The target was shikimate dehydrogenase (NADP(+)) from Buchnera aphidicola.

Target sequence: MQNSKYCEKKIHIALFGNPIEHSLSPLIHKNFSKEIKINYNYNSFLCTKSNFFVIVKNFFQNGGFGCNITVPFKKKSFQISNKNTKYVKISNSVNVLKKSSNNNIIGYNTDGIGLIYDLNRLKYITENSFILILGSGGAVYSIVYHLLKKKCCIFILNRTISKSCILVNKFKKFGKIFVFDKNLYTKKFDIIINATSCGLYNFSPKFPKNLIFPNTKCYDISYSKNKKLTPFLSTCRDLGSRKYSDGLGMLVAQAAYSCYIWFNILPNIKKNINLLKSII

Starting minibinder sequence: DAELVIRPVLLLIASEQDEPGPARENARRVLDGLRDEGFDDARVLSAAVTTDAATNTVTLSLAFDVEGRTIRASLRRDLKTGITRREITS

Predicted starting complex, target first:
């Protein structure tokens, strides 16, 4: 290979979002880069509503290979991609972009498969599970299709009921999904998933407390550092749940799936979950 | 854009299995994905799981006929490291 030493360049991957300064994704990808022996960086870029499209397009024009998109830009990033997977077409939500050899920008979403991985690893979910999801924001749009494909029965509880209705109407053609109504619900949930941002403000989302039993699985897609429980999980433990977890495993899994999309190599997810837990 | 369908299904297969499941079931999952996206004439040409003790690897190998074109796909898992590598050629 002529000039191979001169042509060896570091591959550029970016994270775009607001906020991004406390993201664990750069640490995770630094470890992946070593593990899979592909020399790539993972740089975070704080974006605004007005500059998001320009920053992302300039990144790809200047040799960017791929990126992750986080809150609040996952729906806006759908407008950047010109080819999309089936799930992205359904959800209109993108957390991974990749530039192909034909200069197409392909949109993917790894949040849903990341959640499925972590729920399966924890043995929290089975086919036909009854699930209560707290929230109806972009994070929920990223995960519900995959849960419906497992034939789960989903109930959505959100403070603003009209947002729950919009989400349910969008996804009801794919399976059993309903707006939660405490006056009509008589069946116990197998799992309660917090998909709200309430933990950023150091409080738990409100939900009927009589839904928690010792075997009720409680999952928060967010996480806390220093082995602390999130406010939601602390509430669930205090109410008697013996089975609870934060979303650190989901974070590592979605990151590994991003790596697979960019480089066709899937890092060892279980090993990296354990590694990340030991560092933070 | 048959590869755009195959890649996510292979990712799902890689993510769900500590050990490869039956080759024919995984081939059917990919075939179902192709037909869902309008590749109605797609068919499975081959499906196999092989183990190589010398490299300590397990490989799922699939081949499909899609619109007269042969697409070959594989997932190779290194049992020591737990790393999985994906290849697609056509």

All structures and outcomes were computed, with prediction rather than an assay deciding each result.

The predicted outcome of p.Arg85Ile with p.Arg86Ala, in binder strand 4, was no real change in binding. Ile85 packed against target Ile265 as arginine had. Ala86 kept the contact with target Tyr260 and the backbone pairing with target Asn264, but lost the side-chain hydrogen bond to Asn264, which binder Arg7 now bonded instead. Neither strand arginine seemed essential, and the starting design remained the parent.

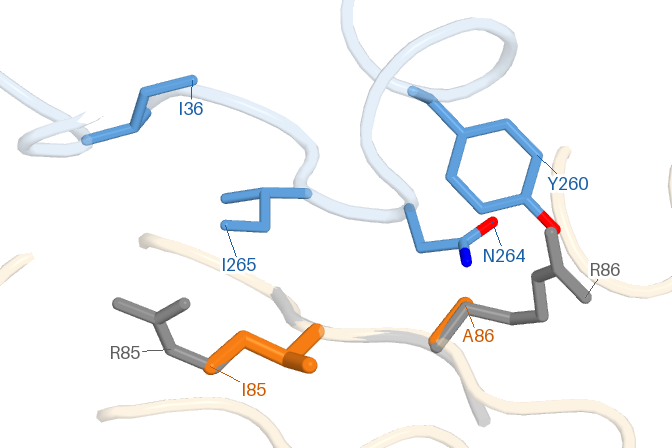
Swaps p.Arg85Ile and p.Arg86Ala (old side chains gray, new orange) beside target Ile36, Tyr260, Asn264 and Ile265 (blue). These views use one predicted model apiece and draw its polar contacts as dashes; only those that persist from model to model count as bonds in the text.

The p.Asp18Glu variant looked like a wash in the prediction. This binder loop position had no stable target contact as aspartate, whereas the longer glutamate reached target Lys270. The new salt bridge brought no evident benefit, and the swap was not kept.

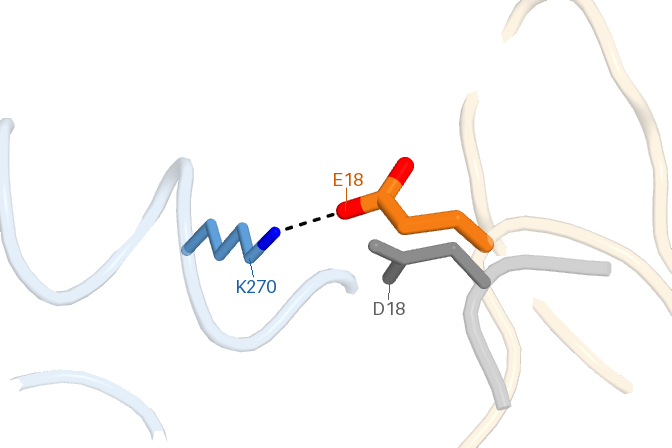
Swap p.Asp18Glu beside target Lys270.

When p.Ile83Leu was examined, predicted binding was greatly diminished. In strand 4, leucine still lay against target Glu35 and also met target Pro267, but the backbone of binder Leu11 lost its hydrogen bond to target Tyr260. Since the two side chains are isomers, shape probably mattered, and the β-branching of isoleucine generally suits a strand. Ile83 stayed.

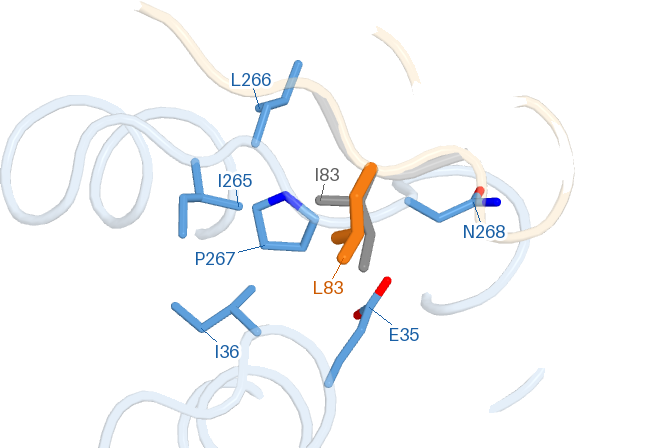
Swap p.Ile83Leu with target Glu35, Ile36 and Ile265 through Asn268.

Following p.Arg7Gln, the binder was expected to bind more tightly. Arg7, in helix 1, had only grazed target Tyr108 and Tyr260, while Gln7 packed against Tyr260 and hydrogen-bonded to it through its backbone. The shorter, neutral side chain may have let the helix settle against the ring. This variant became the parent.

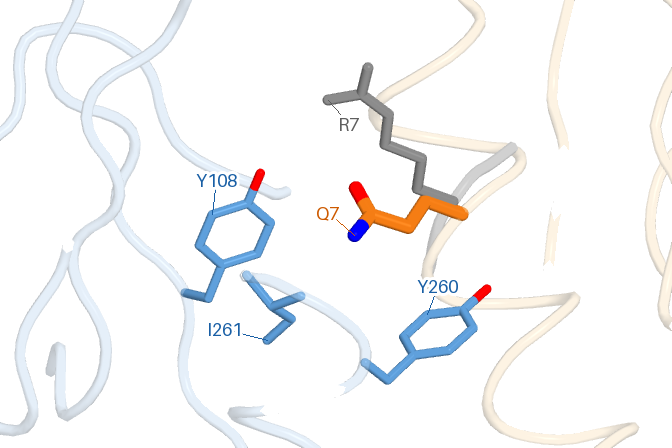
Swap p.Arg7Gln with target Tyr108, Tyr260 and Ile261.

The computed outcome of p.Asp36Gly was essentially unchanged binding. Binder Asp36, in helix 2, had formed a salt bridge with target Lys86 in the starting design but only brushed it in this parent, so little was apparently at stake. Glycine made no lasting contact, and binder Gln7 gained a hydrogen bond to target Tyr108. The parent was retained.

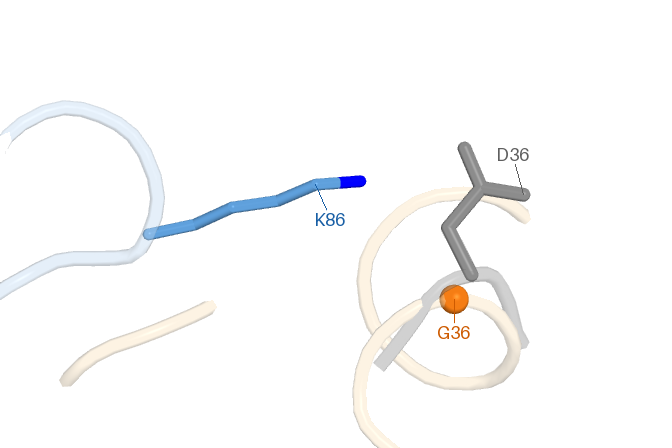
Swap p.Asp36Gly beside target Lys86.

The variant combining p.Leu11Asp and p.Ala14Ile in helix 1 looked, as modelled, like a large step backward. Asp11 occupied the site of leucine against target Ile113, Tyr257 and Tyr260. Ile14 pressed on Tyr260, whereas alanine had only skimmed target Leu266, and binder Gln7 lost its hold on Tyr260. Burying a charge among hydrophobic groups was a plausible cost, as was crowding at position 14, but the two were not separated. Both swaps were dropped.

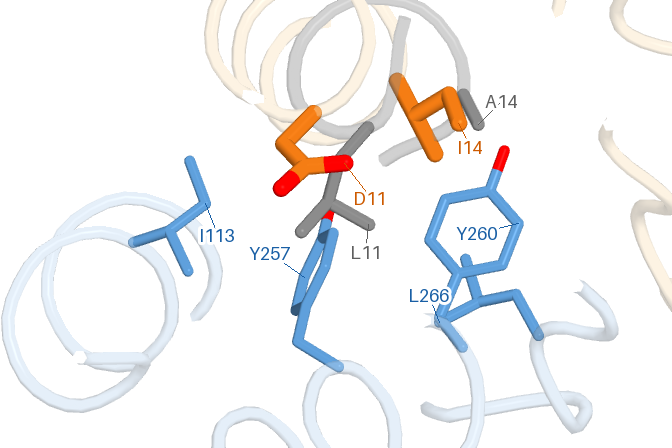
Swaps p.Leu11Asp and p.Ala14Ile with target Ile113, Tyr257, Tyr260 and Leu266.

Next, p.Leu10Val and p.Asp18Ser were examined together, and predicted binding fell sharply. Binder position 10 stayed at the fringe of target Tyr260, but binder Gln7 and Leu11 lost their hydrogen bonds to that tyrosine. Ser18 also lacked the salt bridge that Asp18 made with target Lys270 in this parent. Either that loss or the poor fit of valine in a helix could have contributed, and neither swap was kept.

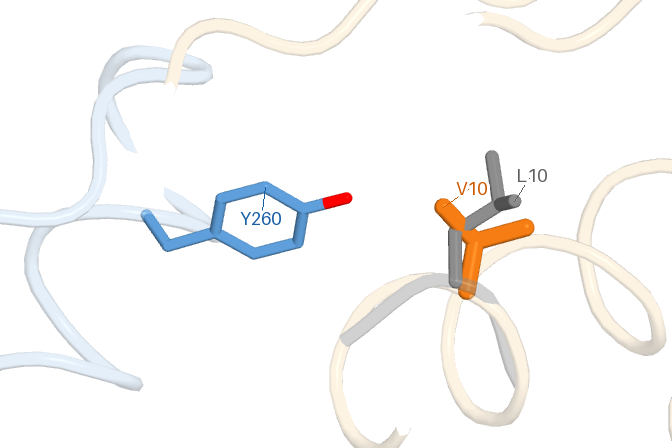
Swap p.Leu10Val beside target Tyr260.

Following p.Leu4Tyr with p.Asp36Gln, the binder was predicted to bind less tightly. In helix 1, Leu4 had lightly touched target Lys83, Asn84, Thr85, Ile106 and Tyr108, whereas Tyr4 packed against Ile106 alone. Gln36 remained marginal to target Lys86. The earlier tolerance of glycine at position 36 cast suspicion on the bulky tyrosine without isolating it. The parent stood.

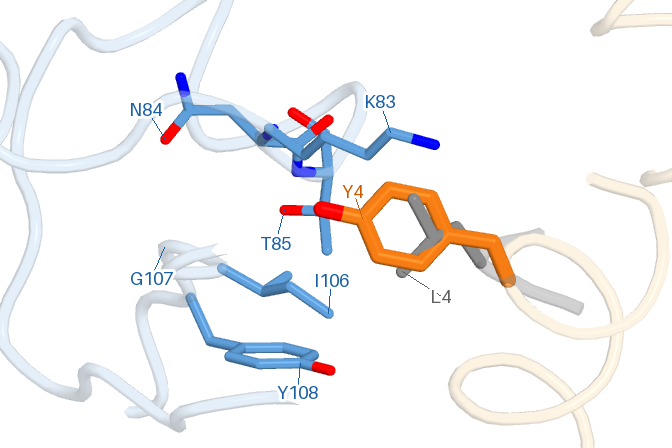
Swap p.Leu4Tyr with target Lys83 through Thr85 and Ile106 through Tyr108.

The outcome of p.Glu19Phe was a predicted gain in binding. Neither side chain at this binder loop position made a persistent contact with the target, so the contacts did not explain the result. The variant became the parent, carrying both Gln7 and Phe19.

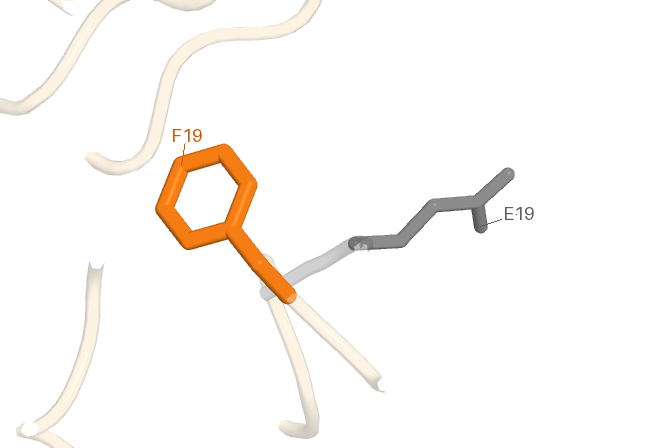
Swap p.Glu19Phe, with no target residue near enough to be drawn.

In the prediction, the p.Ser15Thr variant looked no different from the parent. Threonine, in helix 1, preserved the packing against target Tyr257 but not the hydrogen bond that serine had made to it. That bond thus seemed dispensable, or was offset by the added methyl group. Ser15 was retained.

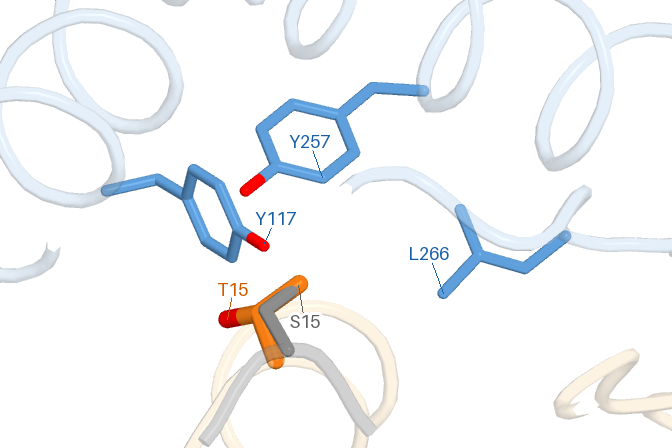
Swap p.Ser15Thr with target Tyr117, Tyr257 and Leu266.

When p.Pro8Glu and p.Arg24Glu were examined as a pair, computed binding was enhanced. Binder Pro8 had made no stable contact, while Glu8 lightly touched target Thr85, Lys86 and Tyr87. Position 24, in helix 2, had no steady target partner before or after. Removing proline may have regularized helix 1, and an acid may have suited the nearby lysine, but neither swap could be credited alone. Both entered the parent.

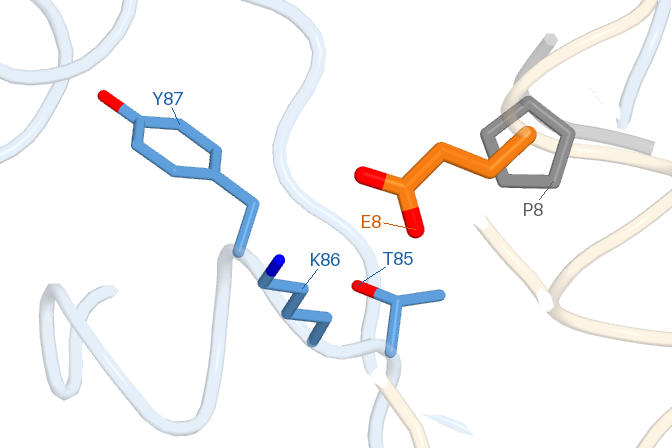
Swap p.Pro8Glu with target Thr85, Lys86 and Tyr87.

Following p.Leu10Phe with p.Ile83Asp, the binder was expected to bind far less tightly. Phe10, like leucine, scarcely reached target Tyr260. Asp83 gained a hydrogen bond to the backbone of target Asn268, but placed a negative charge against target Glu35, where isoleucine had been neutral. Repulsion was a likely contributor, although an effect of Phe10 could not be excluded. The pair was discarded.

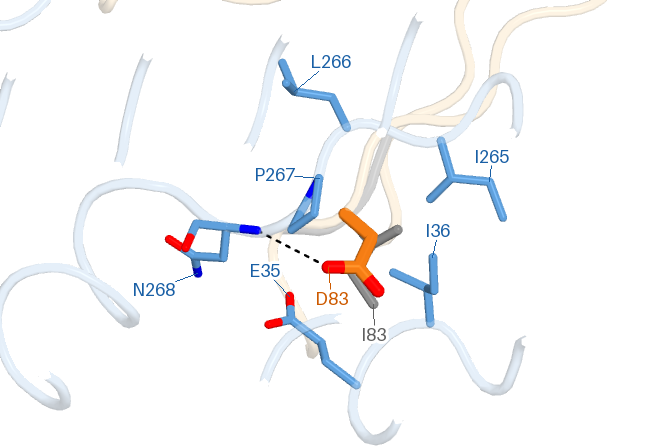
Swap p.Ile83Asp with target Glu35, Ile36 and Ile265 through Asn268.

The modelled outcome of p.Leu75Tyr with p.Ile83Leu was a large loss of binding. Position 75, in binder strand 3, still only grazed target Tyr260. Leu83 packed against target Ile265 in place of Glu35, and binder Gln7 and Leu11 lost their hydrogen bonds to Tyr260. Leucine at 83 had already been costly alone and might have accounted for the decline, leaving the role of Tyr75 unresolved. The parent was kept.

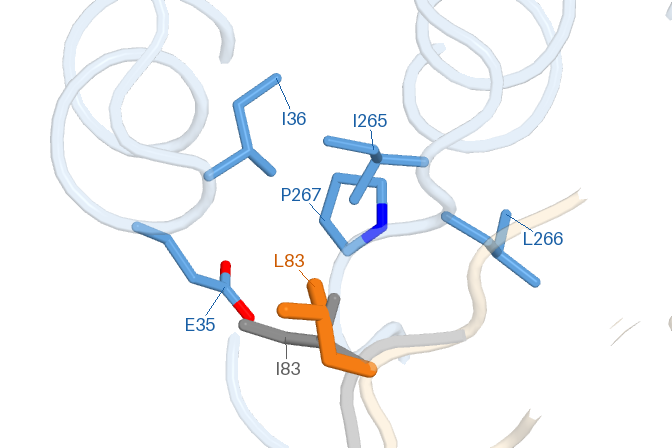
Swap p.Ile83Leu with target Glu35, Ile36 and Ile265 through Pro267.

The p.Asp1Ser variant looked like a wash for predicted binding. Serine gave up the salt bridge between the binder's first residue and target Lys83 and formed nothing stable in its place. An ion pair at a presumably mobile chain end may have been worth little. Asp1 stayed.

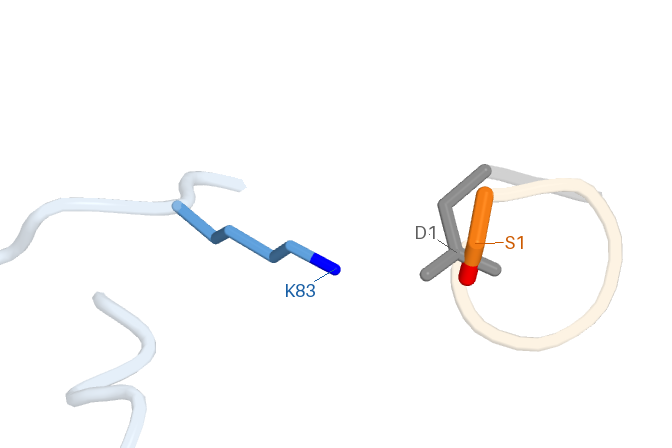
Swap p.Asp1Ser beside target Lys83.

When p.Ala14Gly and p.Leu75Ala were examined together, predicted binding was unaffected. Gly14 exchanged a faint contact with target Leu266 for a backbone hydrogen bond to target Tyr257, and Ala75 remained peripheral to target Tyr260. Binder Gln7 and Leu11 lost their bonds to Tyr260, while binder Glu8 engaged target Thr85, Lys86 and Tyr87 more closely. These shifts may have cancelled out, and neither swap was adopted.

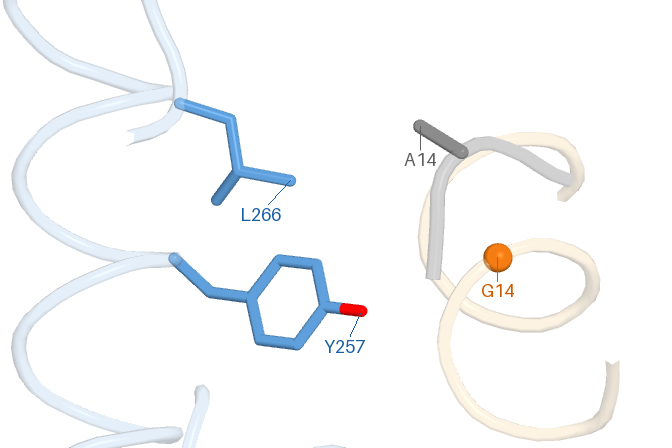
Swap p.Ala14Gly with target Tyr257 and Leu266.

Following p.Ala14Gly alone, the binder was computed to bind less tightly. Glycine merely brushed target Tyr260 and Leu266. Binder Gln7 and Leu11 again lost their bonds to Tyr260, now without the gains at Glu8, and new contacts from binder Leu11, Ser15 and Arg86 did not compensate. Glycine may have loosened helix 1, at a cost that depended on its surroundings, since no net penalty had appeared alongside Ala75. Ala14 was retained.

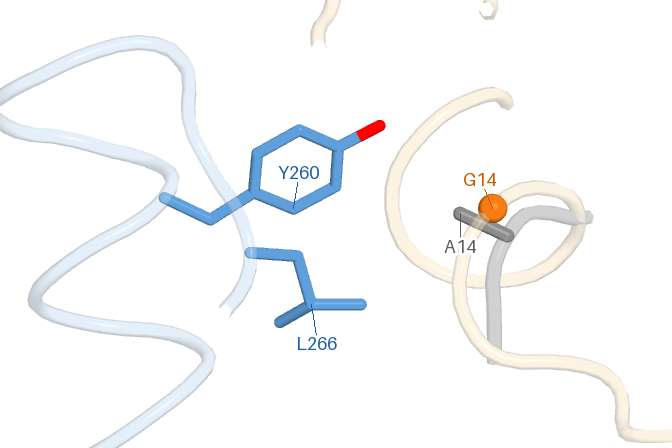
Swap p.Ala14Gly with target Tyr260 and Leu266.

The predicted outcome of p.Glu37Leu was no appreciable change in binding. In helix 2, leucine lost the packing of glutamate against target Lys86, while binder Glu8 gained a hydrogen bond to target Thr85. The lost contact appeared minor or replaceable, and the swap was not carried forward.

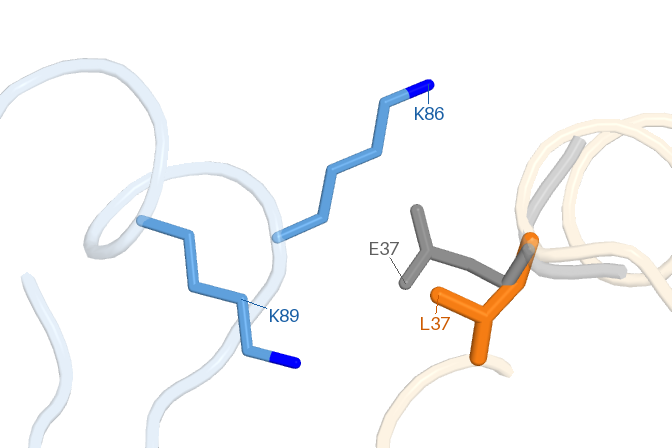
Swap p.Glu37Leu with target Lys86 and Lys89.

The best design carried p.Arg7Gln, p.Pro8Glu, p.Glu19Phe and p.Arg24Glu. It was predicted to bind far better than the starting design, and its interface was modelled with confidence.

Final sequence: DAELVIQEVLLLIASEQDFPGPAEENARRVLDGLRDEGFDDARVLSAAVTTDAATNTVTLSLAFDVEGRTIRASLRRDLKTGITRREITS

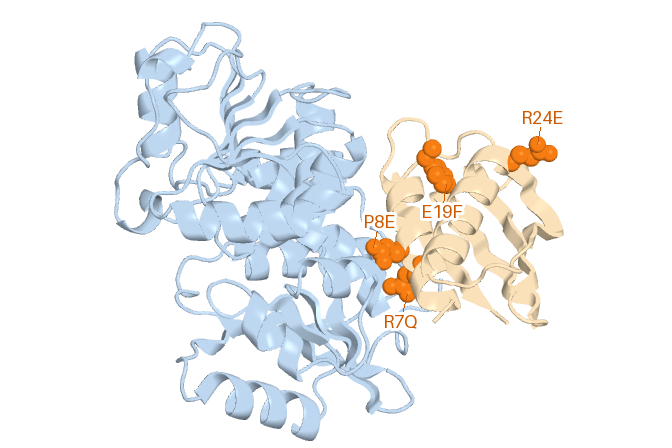
The final complex, with the target pale blue, the binder pale orange and side chains that differ from the start as orange spheres.

Overall, the predictions favored a binder that held the target with helix 1 and strand 4. On the helix, they favored hydrophobic Leu11 against target Ile113, Tyr257 and Tyr260, and glutamine over arginine at position 7, also against Tyr260. Binder Leu4 rested on target Ile106 and Tyr108, alanine was the safest residue tried at 14, and serine or threonine served at 15. The strand paired its backbone at Thr84 and Arg86 with target Leu266 and Asn264. It tolerated new side chains at 85 and 86 but did best with β-branched, uncharged Ile83 beside target Glu35. Binder Phe19 and the Glu8 and Glu24 pair also helped, despite little direct contact.

The predictions disfavored leucine at binder position 83 and glycine alone at 14. Aspartate at 11 or 83, bulkier residues at 4, 14 or 75, and replacements of Leu10 also occurred in poorer variants, though only with a second swap. Single swaps that altered contacts with target Lys83, Lys86 or Lys270 made little difference, so the predictions favored preserving the fit around target Tyr260 and along the paired strand over adding salt bridges.